User: The target is a DUF4160 domain-containing protein from Duganella.

Target sequence: MPAILRYKGYKFFFFSNEGLPREPVHVHVQGQGGLAKIWIEPEVTAAHSSGIPAKTMRELVRFVAEHRDYFIDMWKEYFDD

Starting nanobody, numbered sequentially along the chain: QVQLVESGGGLVQAGGSLRLSCAASGRTSSIYQMGWFRQAPGKERDIVAAIYLGGGITYYADSVKGRFTISRDNAKNTVYLQMNSLKPEDTAVYYCNAESDDDSSGFLSESWGQGTQVTVSS

Backbone model:
């Protein structure tokens, strides 16, 4: 899966088939042996996580919230709206 | 394979400016993203800026937003980092990065330059 952003040893990405049926905007995170899904719309919240410490997960959610517009712009570019 | 060569680093006083360049060669048609990372001694390599080549969407780390600008020369497979209002905390080795998607093989890869030192003196 192409990287949307690399941050602190984590890779943020989209799955290529997320648009069928189209889900609310979200991003997947992989790194350090862990995996997570973070919703972006209607608001930024954790969906799933595995193998990511709770403190780190909170930091990743905060990071996504602080750059919410970037992730939305990339989603629109990747999926053509 | 993609090769990346950085240039433009050096020593500069706080408040000054530098412009970094990163030239890509090899299988450059597969590159979908280029960016800059930096690493100070004893610290992790942190993202500074990135540009997506399809739509030109840019990312900036909060610590550099408003001071640094990433740009691309569409004809030359080269990205630049214009660094203004430099601070001592910007001192690091700056690495160029490229992300590639080879449609014919389906493999994704990441490429890194050797790095260029930026030192900001107070």
């Amino acid at each position: 899966m192409p990287a949307i952003l690399r941050y602190k040893g984590y890779k943020f990405f989209f799955f290529s088939n997320e648009g069928l049926p189209r889900e609310p905007v979200h991003v997947h995170v992989q790194g350090q042996g862990g995996l997570a899904k973070i919703w972006i719309e209607p608001e930024v919240t954790a969906a799933h996580s595995s193998g990511i410490p709770a403190k780190t997960m909170r930091e990743l959610v905060r990071f996504v919230a602080e750059h919410r517009d970037y992730f939305i712009d990339m989603w629109k570019e990747y999926f053509d709206d | 394979q993609v090769q990346l060569v950085e240039s433009g680093g050096g020593l500069v006083q706080a408040g000054g400016s530098l412009r970094l360049s990163c030239a890509a060669s090899g299988r450059t048609s597969s590159i979908y993203q280029m960016g800059w990372f930096r690493q100070a001694p004893g610290k992790e390599r942190d993202i500074v800026a990135a540009i997506y080549l399809g739509g030109g969407i840019t990312y900036y780390a909060d610590s550099v937003k408003g001071r640094f600008t990433i740009s691309r020369d569409n004809a030359k497979n080269t990205v630049y980092l214009q660094m203004n209002s430099l601070k001592p905390e910007d001192t690091a080795v700056y690495y160029c990065n490229a992300e590639s998607d080879d449609d014919s093989s389906g493999f994704l890869s990441e490429s890194w330059g050797q790095g260029t030192q930026v030192t900001v003196s107070s």

Reply: All structures and outcomes here are model predictions, and none has been checked by experiment.

User: The first round makes Asp103→Pro and Glu110→Tyr in the binder's CDR3. What happens?

Reply: The pair is a large predicted loss. Glu110 forms a salt bridge with target Arg6, while Asp103 has no stable contact, and the variant has no reliable binding pose. Losing the charge pair or stiffening the loop with proline could each be responsible.

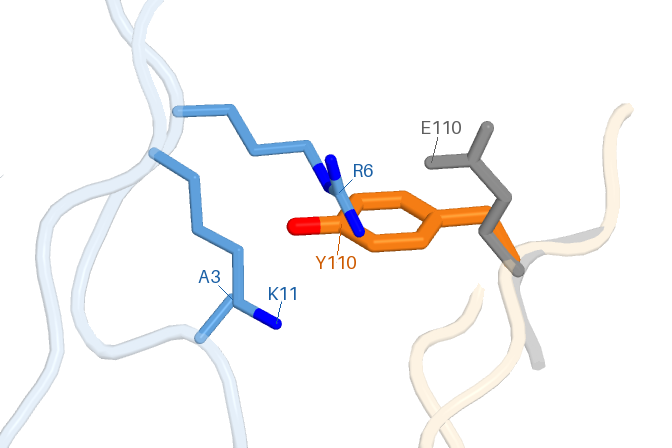
Glu110→Tyr overlaid on the earlier pose near target Ala3, Arg6 and Lys11, with the old side chain gray, the new one orange and the target's residues blue. In every panel, a dashed line is a polar contact in that particular model; the text counts only contacts that most of the models share.

User: What about Tyr59→Asp in CDR2?

Reply: It is computed to be strongly unfavorable. Tyr59 rests against target Leu5, Phe63, His67 and Tyr70, a largely hydrophobic patch. A short, charged aspartate probably cannot cover that surface, and the model finds no convincing complex.

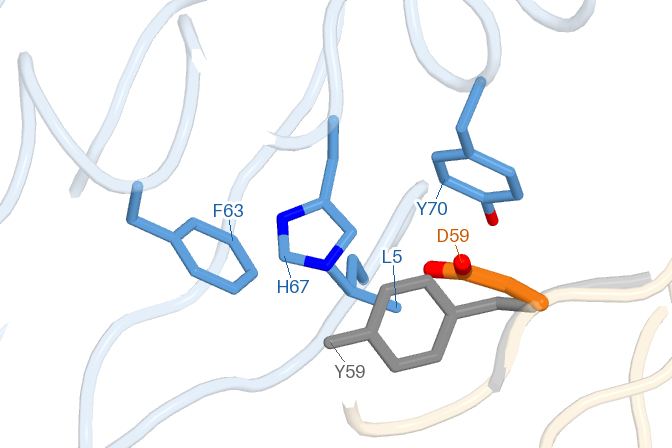
Tyr59→Asp overlaid on the earlier pose, with target Leu5, Phe63, His67 and Tyr70.

User: And Ile57→Pro with Tyr59→Asn?

Reply: This ranks far lower. Ile57 lies along a target helix, touching Tyr70, Asp73, Met74 and Glu77, so both changes disturb well-packed CDR2 residues, and the pose becomes uncertain. Asparagine lacks the ring and proline constrains the backbone, but their effects cannot be separated.

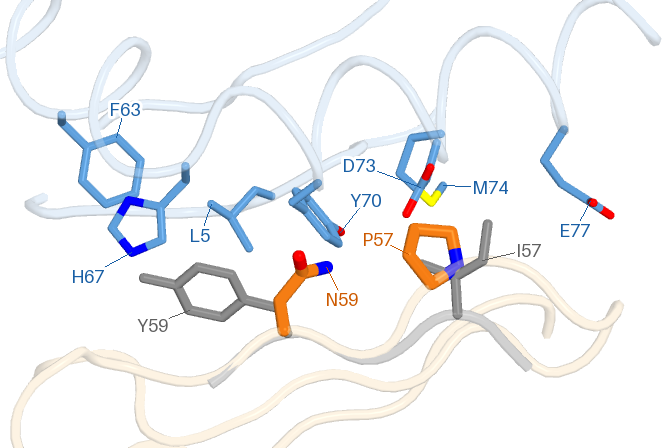
Ile57→Pro and Tyr59→Asn overlaid on the earlier pose, with target Leu5, Phe63, His67, Tyr70, Asp73, Met74 and Glu77.

User: How does Glu99→Lys in CDR3 fare?

Reply: It is expected to hurt badly. Glu99 lies against target Arg6 and forms a salt bridge with it. Lysine would replace that attraction with repulsion, which may be why no dependable pose emerges.

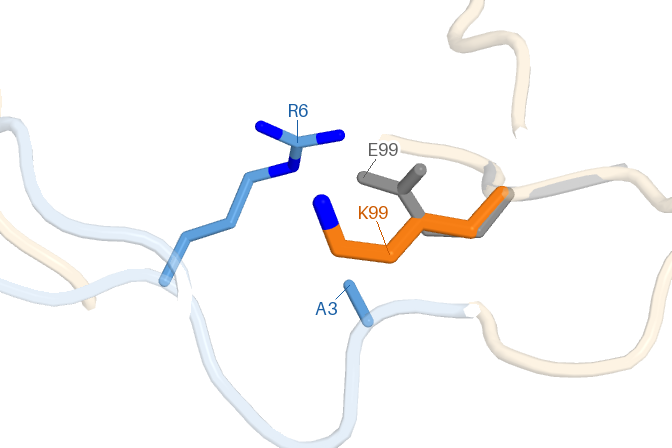
Glu99→Lys overlaid on the earlier pose, beside target Ala3 and Arg6.

User: What does Gly55→Arg do in CDR2?

Reply: It is predicted to be neutral. Glycine only grazes target Glu77, whereas arginine leans on it and forms a salt bridge. The cost of ordering and desolvating a flexible side chain may cancel the benefit. The starting nanobody remains the best design so far.

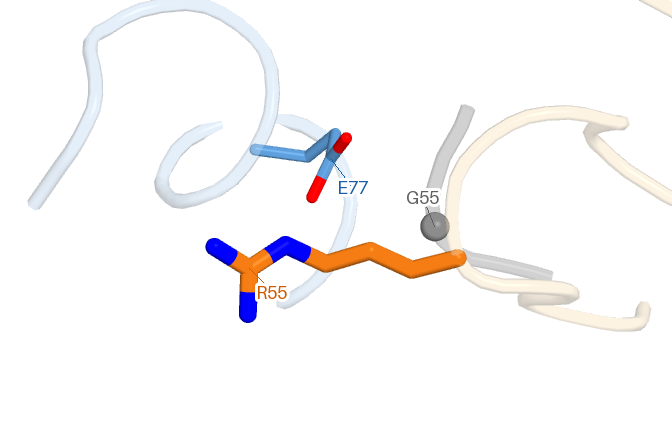
Gly55→Arg beside target Glu77.

User: Next come Gly55→Ser and Tyr59→Thr.

Reply: Together they are a large predicted loss, with no trustworthy pose. Gly55 has little contact to lose and tolerates arginine, so suspicion falls on threonine, which is probably too small to replace Tyr59 against target Leu5, Phe63, His67 and Tyr70. Neither change is tried alone, though.

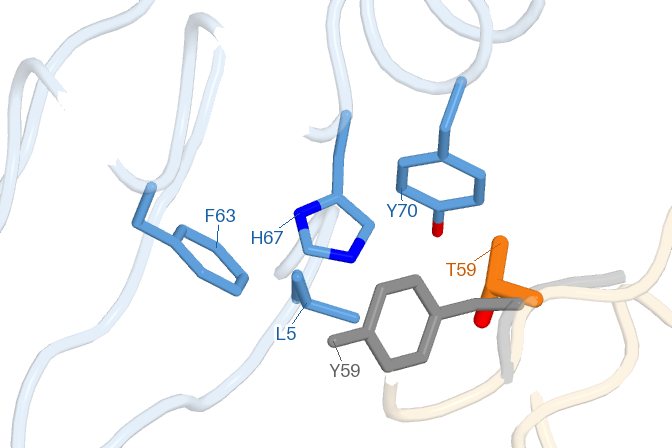
Tyr59→Thr overlaid on the earlier pose, with target Leu5, Phe63, His67 and Tyr70.

User: What about Tyr52→Glu, also in CDR2?

Reply: That is predicted to be strongly deleterious. Tyr52 sits against target Met74, and with glutamate the model cannot place the binder with confidence. A negative charge probably suits neither the nonpolar methionine nor the target's nearby Glu77.

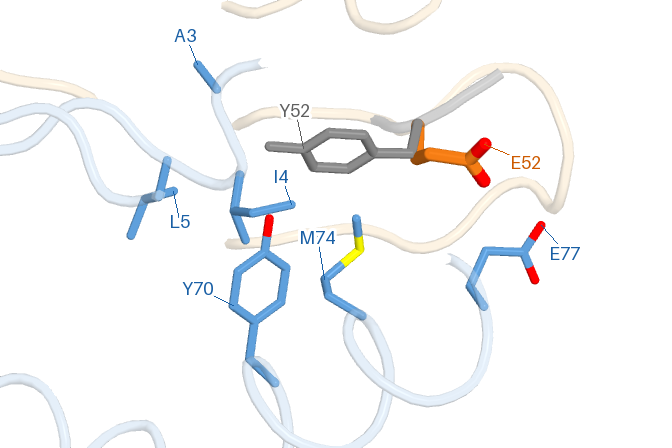
Tyr52→Glu overlaid on the earlier pose, with target Ala3, Ile4, Leu5, Tyr70, Met74 and Glu77.

User: And Ile57→Phe?

Reply: It ranks far lower. Isoleucine fits against target Tyr70, Asp73, Met74 and Glu77, but phenylalanine yields no reliable complex. Both are hydrophobic, so shape is the likely issue: the rigid ring may be too bulky for this spot on the helix.

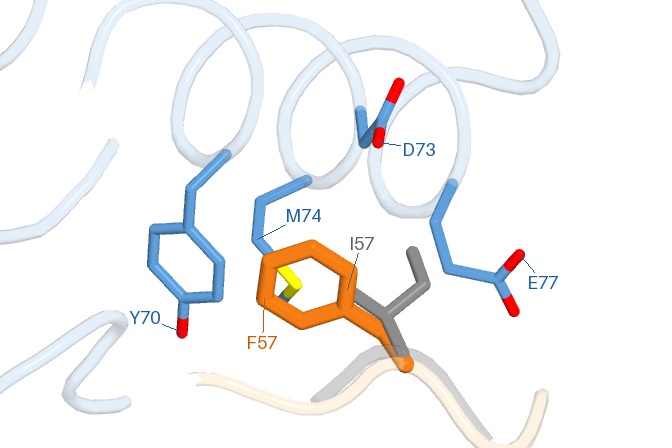
Ile57→Phe overlaid on the earlier pose, with target Tyr70, Asp73, Met74 and Glu77.

User: How does Glu99→Met turn out?

Reply: It is computed to be very unfavorable, leaving the pose uncertain. Methionine has a similar reach to glutamate but cannot form the salt bridge with target Arg6. Alongside the lysine result, this suggests that the negative charge itself matters.

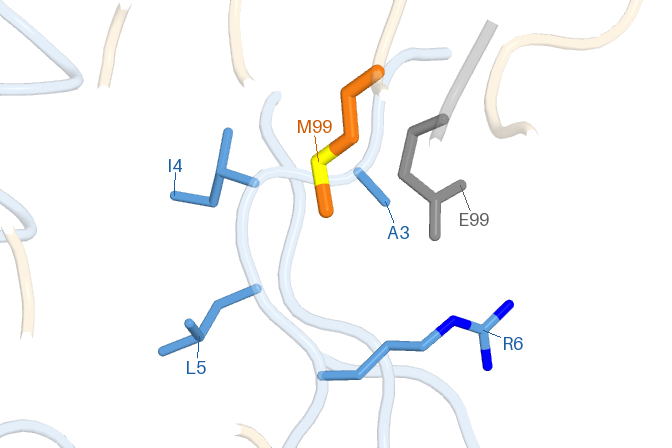
Glu99→Met near target Ala3, Ile4, Leu5 and Arg6.

User: What about Gly54→Lys in CDR2 with Leu108→Asp in CDR3?

Reply: The pair is a predicted gain and becomes the best design so far. Lys54 only brushes target Glu77, as glycine does, and Asp108 gives up leucine's packing on target Met1 and Pro2 without a lasting replacement. These contacts do not explain the gain. Longer-range attraction, of lysine to the acidic helix or aspartate to target Lys11, is one possibility.

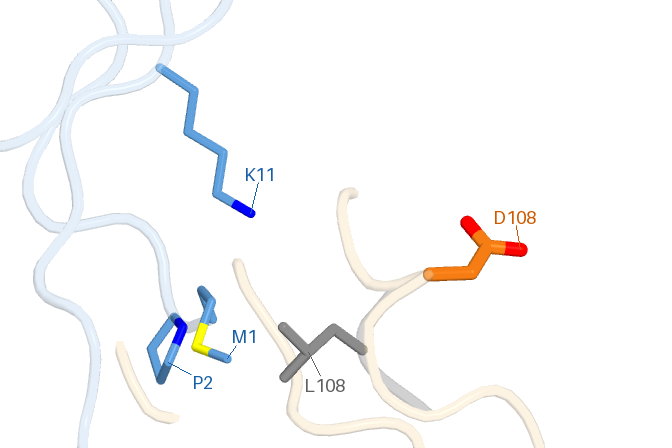
Leu108→Asp near target Met1, Pro2 and Lys11.

User: What does Tyr32→His do in CDR1?

Reply: It is predicted to be beneficial, and it is carried forward. Tyr32 touches target Pro2 and hydrogen-bonds to the backbone of Ala3, while histidine holds no steady contact. However, binder Asp101 now meets target Pro2, and binder Asp108 meets Met1 and Pro2. The smaller ring may let CDR3 settle against the target's N-terminus.

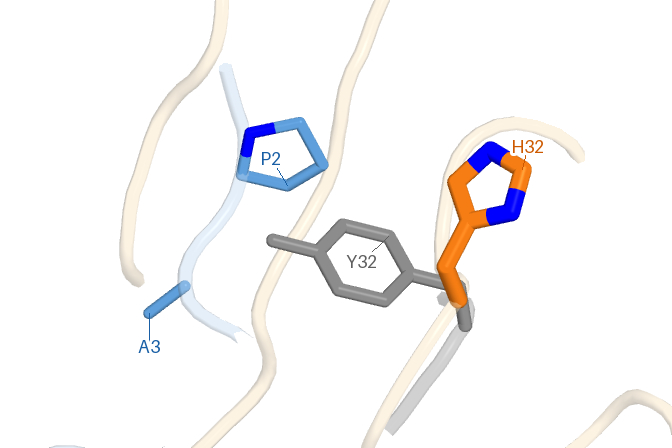
Tyr32→His beside target Pro2 and Ala3.

User: And Asp101→Tyr with Gly106→Asp, both in CDR3?

Reply: These are predicted to be neutral and are not kept. Tyrosine rests on target Pro2 just as Asp101 does, and binder position 106 stays without a stable contact. The interface seems to gain nothing from the larger ring or the relocated charge.

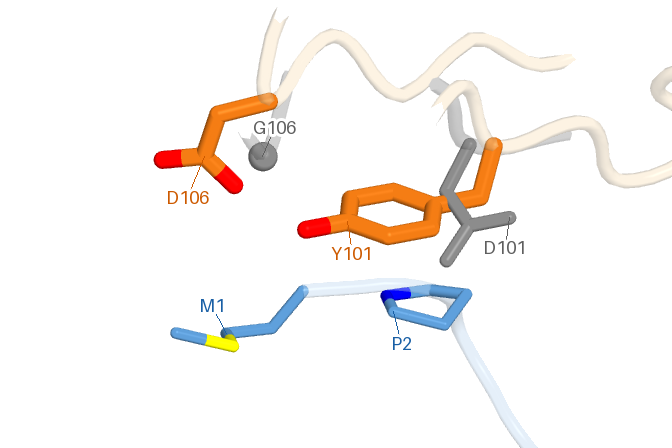
Asp101→Tyr and Gly106→Asp near target Met1 and Pro2.

User: Next are Gln33→Leu in CDR1 and Tyr52→Ser in CDR2.

Reply: This combination ranks higher and becomes the best design so far. Leu33 keeps glutamine's packing on target Ile4, a natural hydrophobic partner, but loses its hydrogen bonds to the Ile4 backbone and Tyr70. Tyr52 by now touches target Met74 and Glu77; serine keeps the Met74 contact and hydrogen-bonds to Glu77.

Elsewhere, the backbone of binder Gly55 gains a hydrogen bond to target Glu77, and binder His32 gains one to the target's Ala3 backbone. A small serine may let the loop draw closer, though neither change can be credited alone.

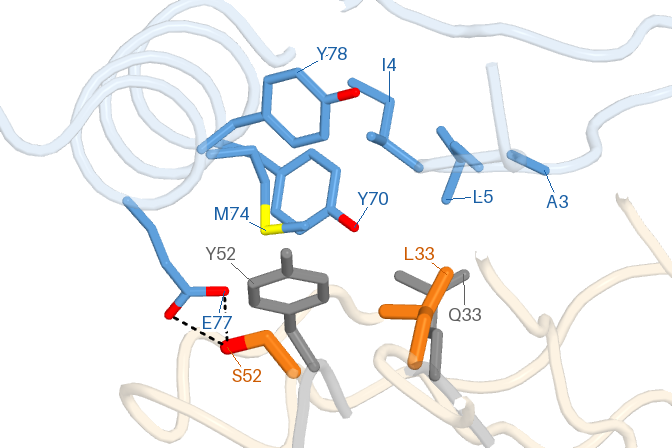
Gln33→Leu and Tyr52→Ser with target Ala3, Ile4, Leu5, Tyr70, Met74, Glu77 and Tyr78.

User: What about Ile57→Val with Asp101→Tyr?

Reply: The computed ranking stays about level, so neither is kept. Valine still meets target Tyr70, Asp73 and Met74 but no longer reaches Glu77, and Tyr101 preserves the contact with target Pro2. Binder position 57 appears to accept a smaller branched side chain more readily than a ring.

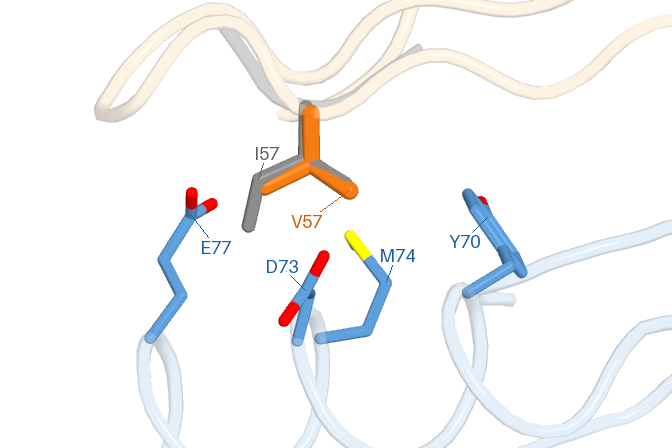
Ile57→Val against target Tyr70, Asp73, Met74 and Glu77.

User: And His32→Met with Gly55→His?

Reply: The pair is expected neither to help nor to hurt, and it is set aside. Met32 keeps histidine's current contact with target Pro2 but drops the hydrogen bond to the Ala3 backbone. His55 retains the backbone bond to target Glu77 and adds packing and a side-chain hydrogen bond there. The effects may offset each other, or both may be small.

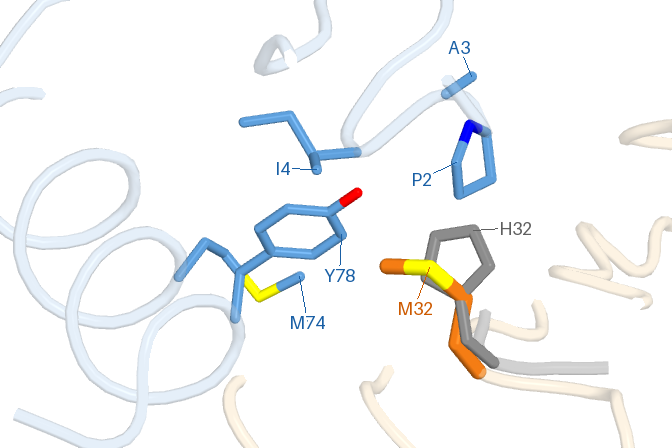
His32→Met with target Pro2, Ala3, Ile4, Met74 and Tyr78.

User: How do Ser52→Arg and Lys54→His fare?

Reply: They are computed to be unfavorable. Arg52 touches target Met74 and Glu77, trading serine's hydrogen bond for a salt bridge with Glu77. But Lys54, which in the best design so far lies against target Glu77 and forms a salt bridge with Asp80, gives way to a histidine that only skims Glu77. Binder Gly55 also loses its backbone bond to that residue. The new charge pair apparently cannot make up for these losses.

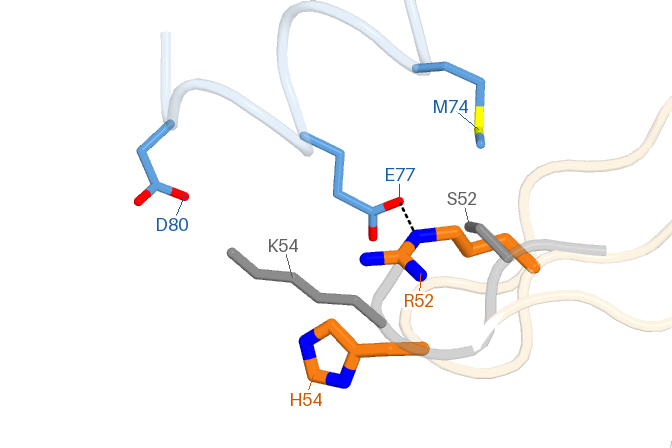
Ser52→Arg and Lys54→His with target Met74, Glu77 and Asp80.

User: What about Ser52→Arg with Tyr59→Ser?

Reply: This is a large predicted loss. The changes remove Ser52's hydrogen bond to target Glu77 and Tyr59's ring from the patch around target Leu5 and Phe63, and no credible pose remains. Arg52 still allows a pose in the previous round, so losing the tyrosine is the likelier main cause.

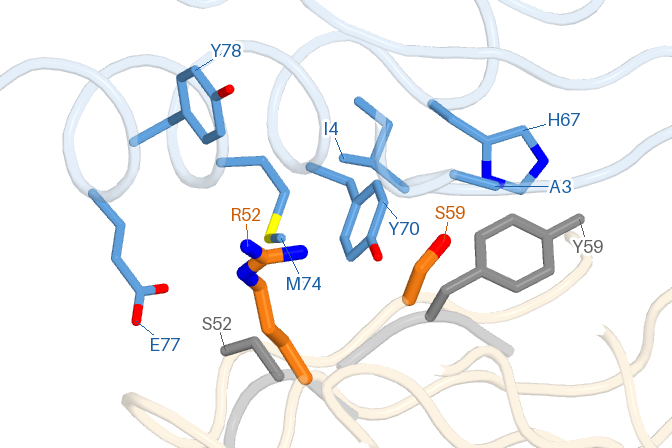
Ser52→Arg and Tyr59→Ser with target Ala3, Ile4, His67, Tyr70, Met74, Glu77 and Tyr78.

User: And His32→Tyr with Glu99→Tyr?

Reply: That variant ranks lower. Tyr32 makes the same contacts as histidine, with target Pro2 and the Ala3 backbone. Tyr99 keeps glutamate's contact with target Ala3 but loses Arg6, salt bridge included.

The interface also shifts. Binder Phe107 gains contacts with target Met1, Lys11 and Phe13, while binder Asp46 loses its salt bridge with target Lys8, and binder Asp101 and Asp108 let go of target Pro2 and Met1, respectively. Both changes may contribute, since each undoes something favored earlier.

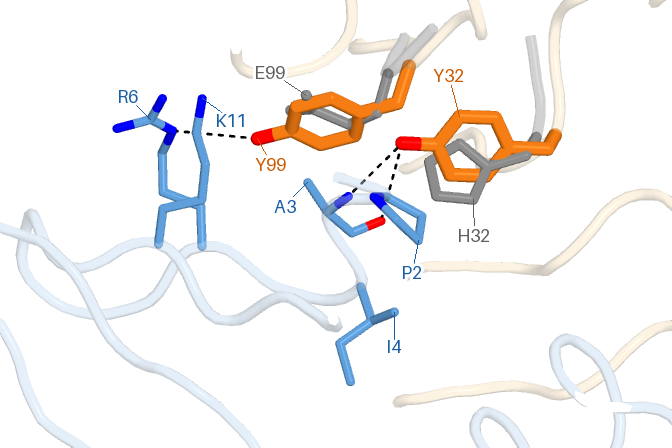
His32→Tyr and Glu99→Tyr with target Pro2, Ala3, Ile4, Arg6 and Lys11.

User: What do Ile57→Phe and Asp108→Phe do?

Reply: They are predicted to be strongly deleterious, with no dependable pose. Ile57 fits against the target helix, and Asp108 now touches target Met1 and Pro2 and hydrogen-bonds to the Met1 backbone. Phenylalanine cannot make that bond, but Ile57→Phe alone is a large predicted loss in the starting design, so the effect at position 108 is unclear.

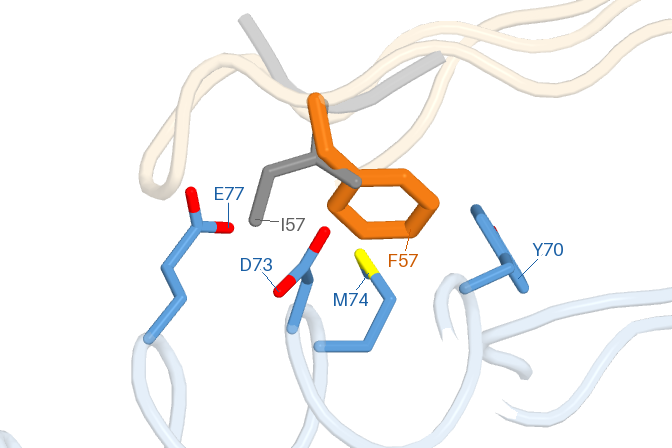
Ile57→Phe overlaid on the earlier pose, against target Tyr70, Asp73, Met74 and Glu77.

User: Which design is best overall?

Reply: The one carrying Tyr32→His, Gln33→Leu, Tyr52→Ser, Gly54→Lys and Leu108→Asp. It ranks far higher than the start, and its interface is predicted with confidence.

Its sequence is: QVQLVESGGGLVQAGGSLRLSCAASGRTSSIHLMGWFRQAPGKERDIVAAISLKGGITYYADSVKGRFTISRDNAKNTVYLQMNSLKPEDTAVYYCNAESDDDSSGFDSESWGQGTQVTVSS

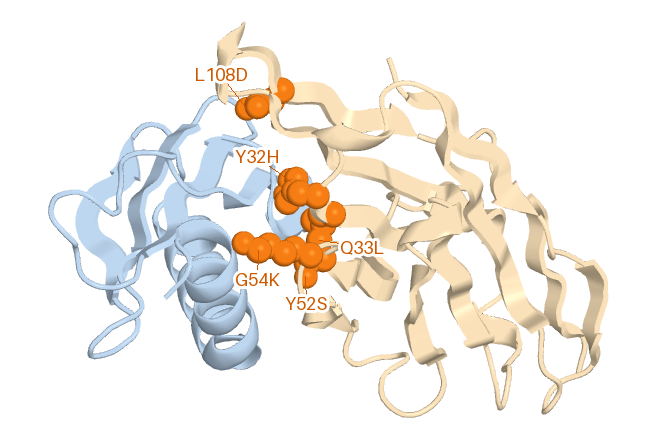
The whole final complex, with the target pale blue, the binder pale orange and side chains that differ from the start as orange spheres.

User: So what does this target want from a binder?

Reply: The predictions favor three anchors. Binder position 59 suits tyrosine, covering target Leu5, Phe63, His67 and Tyr70. Position 57 suits a branched aliphatic residue, isoleucine or valine, against target Tyr70, Asp73 and Met74. Position 99 suits glutamate, pairing with target Arg6 alongside binder Glu110. In the framework, binder Phe37, Asp46 and Ile47 meet target Arg6, Lys8 and Leu5, respectively, though no round varies them.

Around these, the model prefers a small hydrogen-bond donor at binder position 52 for target Glu77, lysine at 54 for target Asp80 and leucine at 33 for target Ile4, with histidine at 32 and aspartate at 108 by the target's N-terminus. Apart from His32, these preferences come from paired changes.

The predictions argue against small polar replacements at binder position 59, phenylalanine at 57, a negative charge at 52 and loss of the negative charge at 99. Extra side-chain contacts from position 55 to target Glu77 bring no computed gain.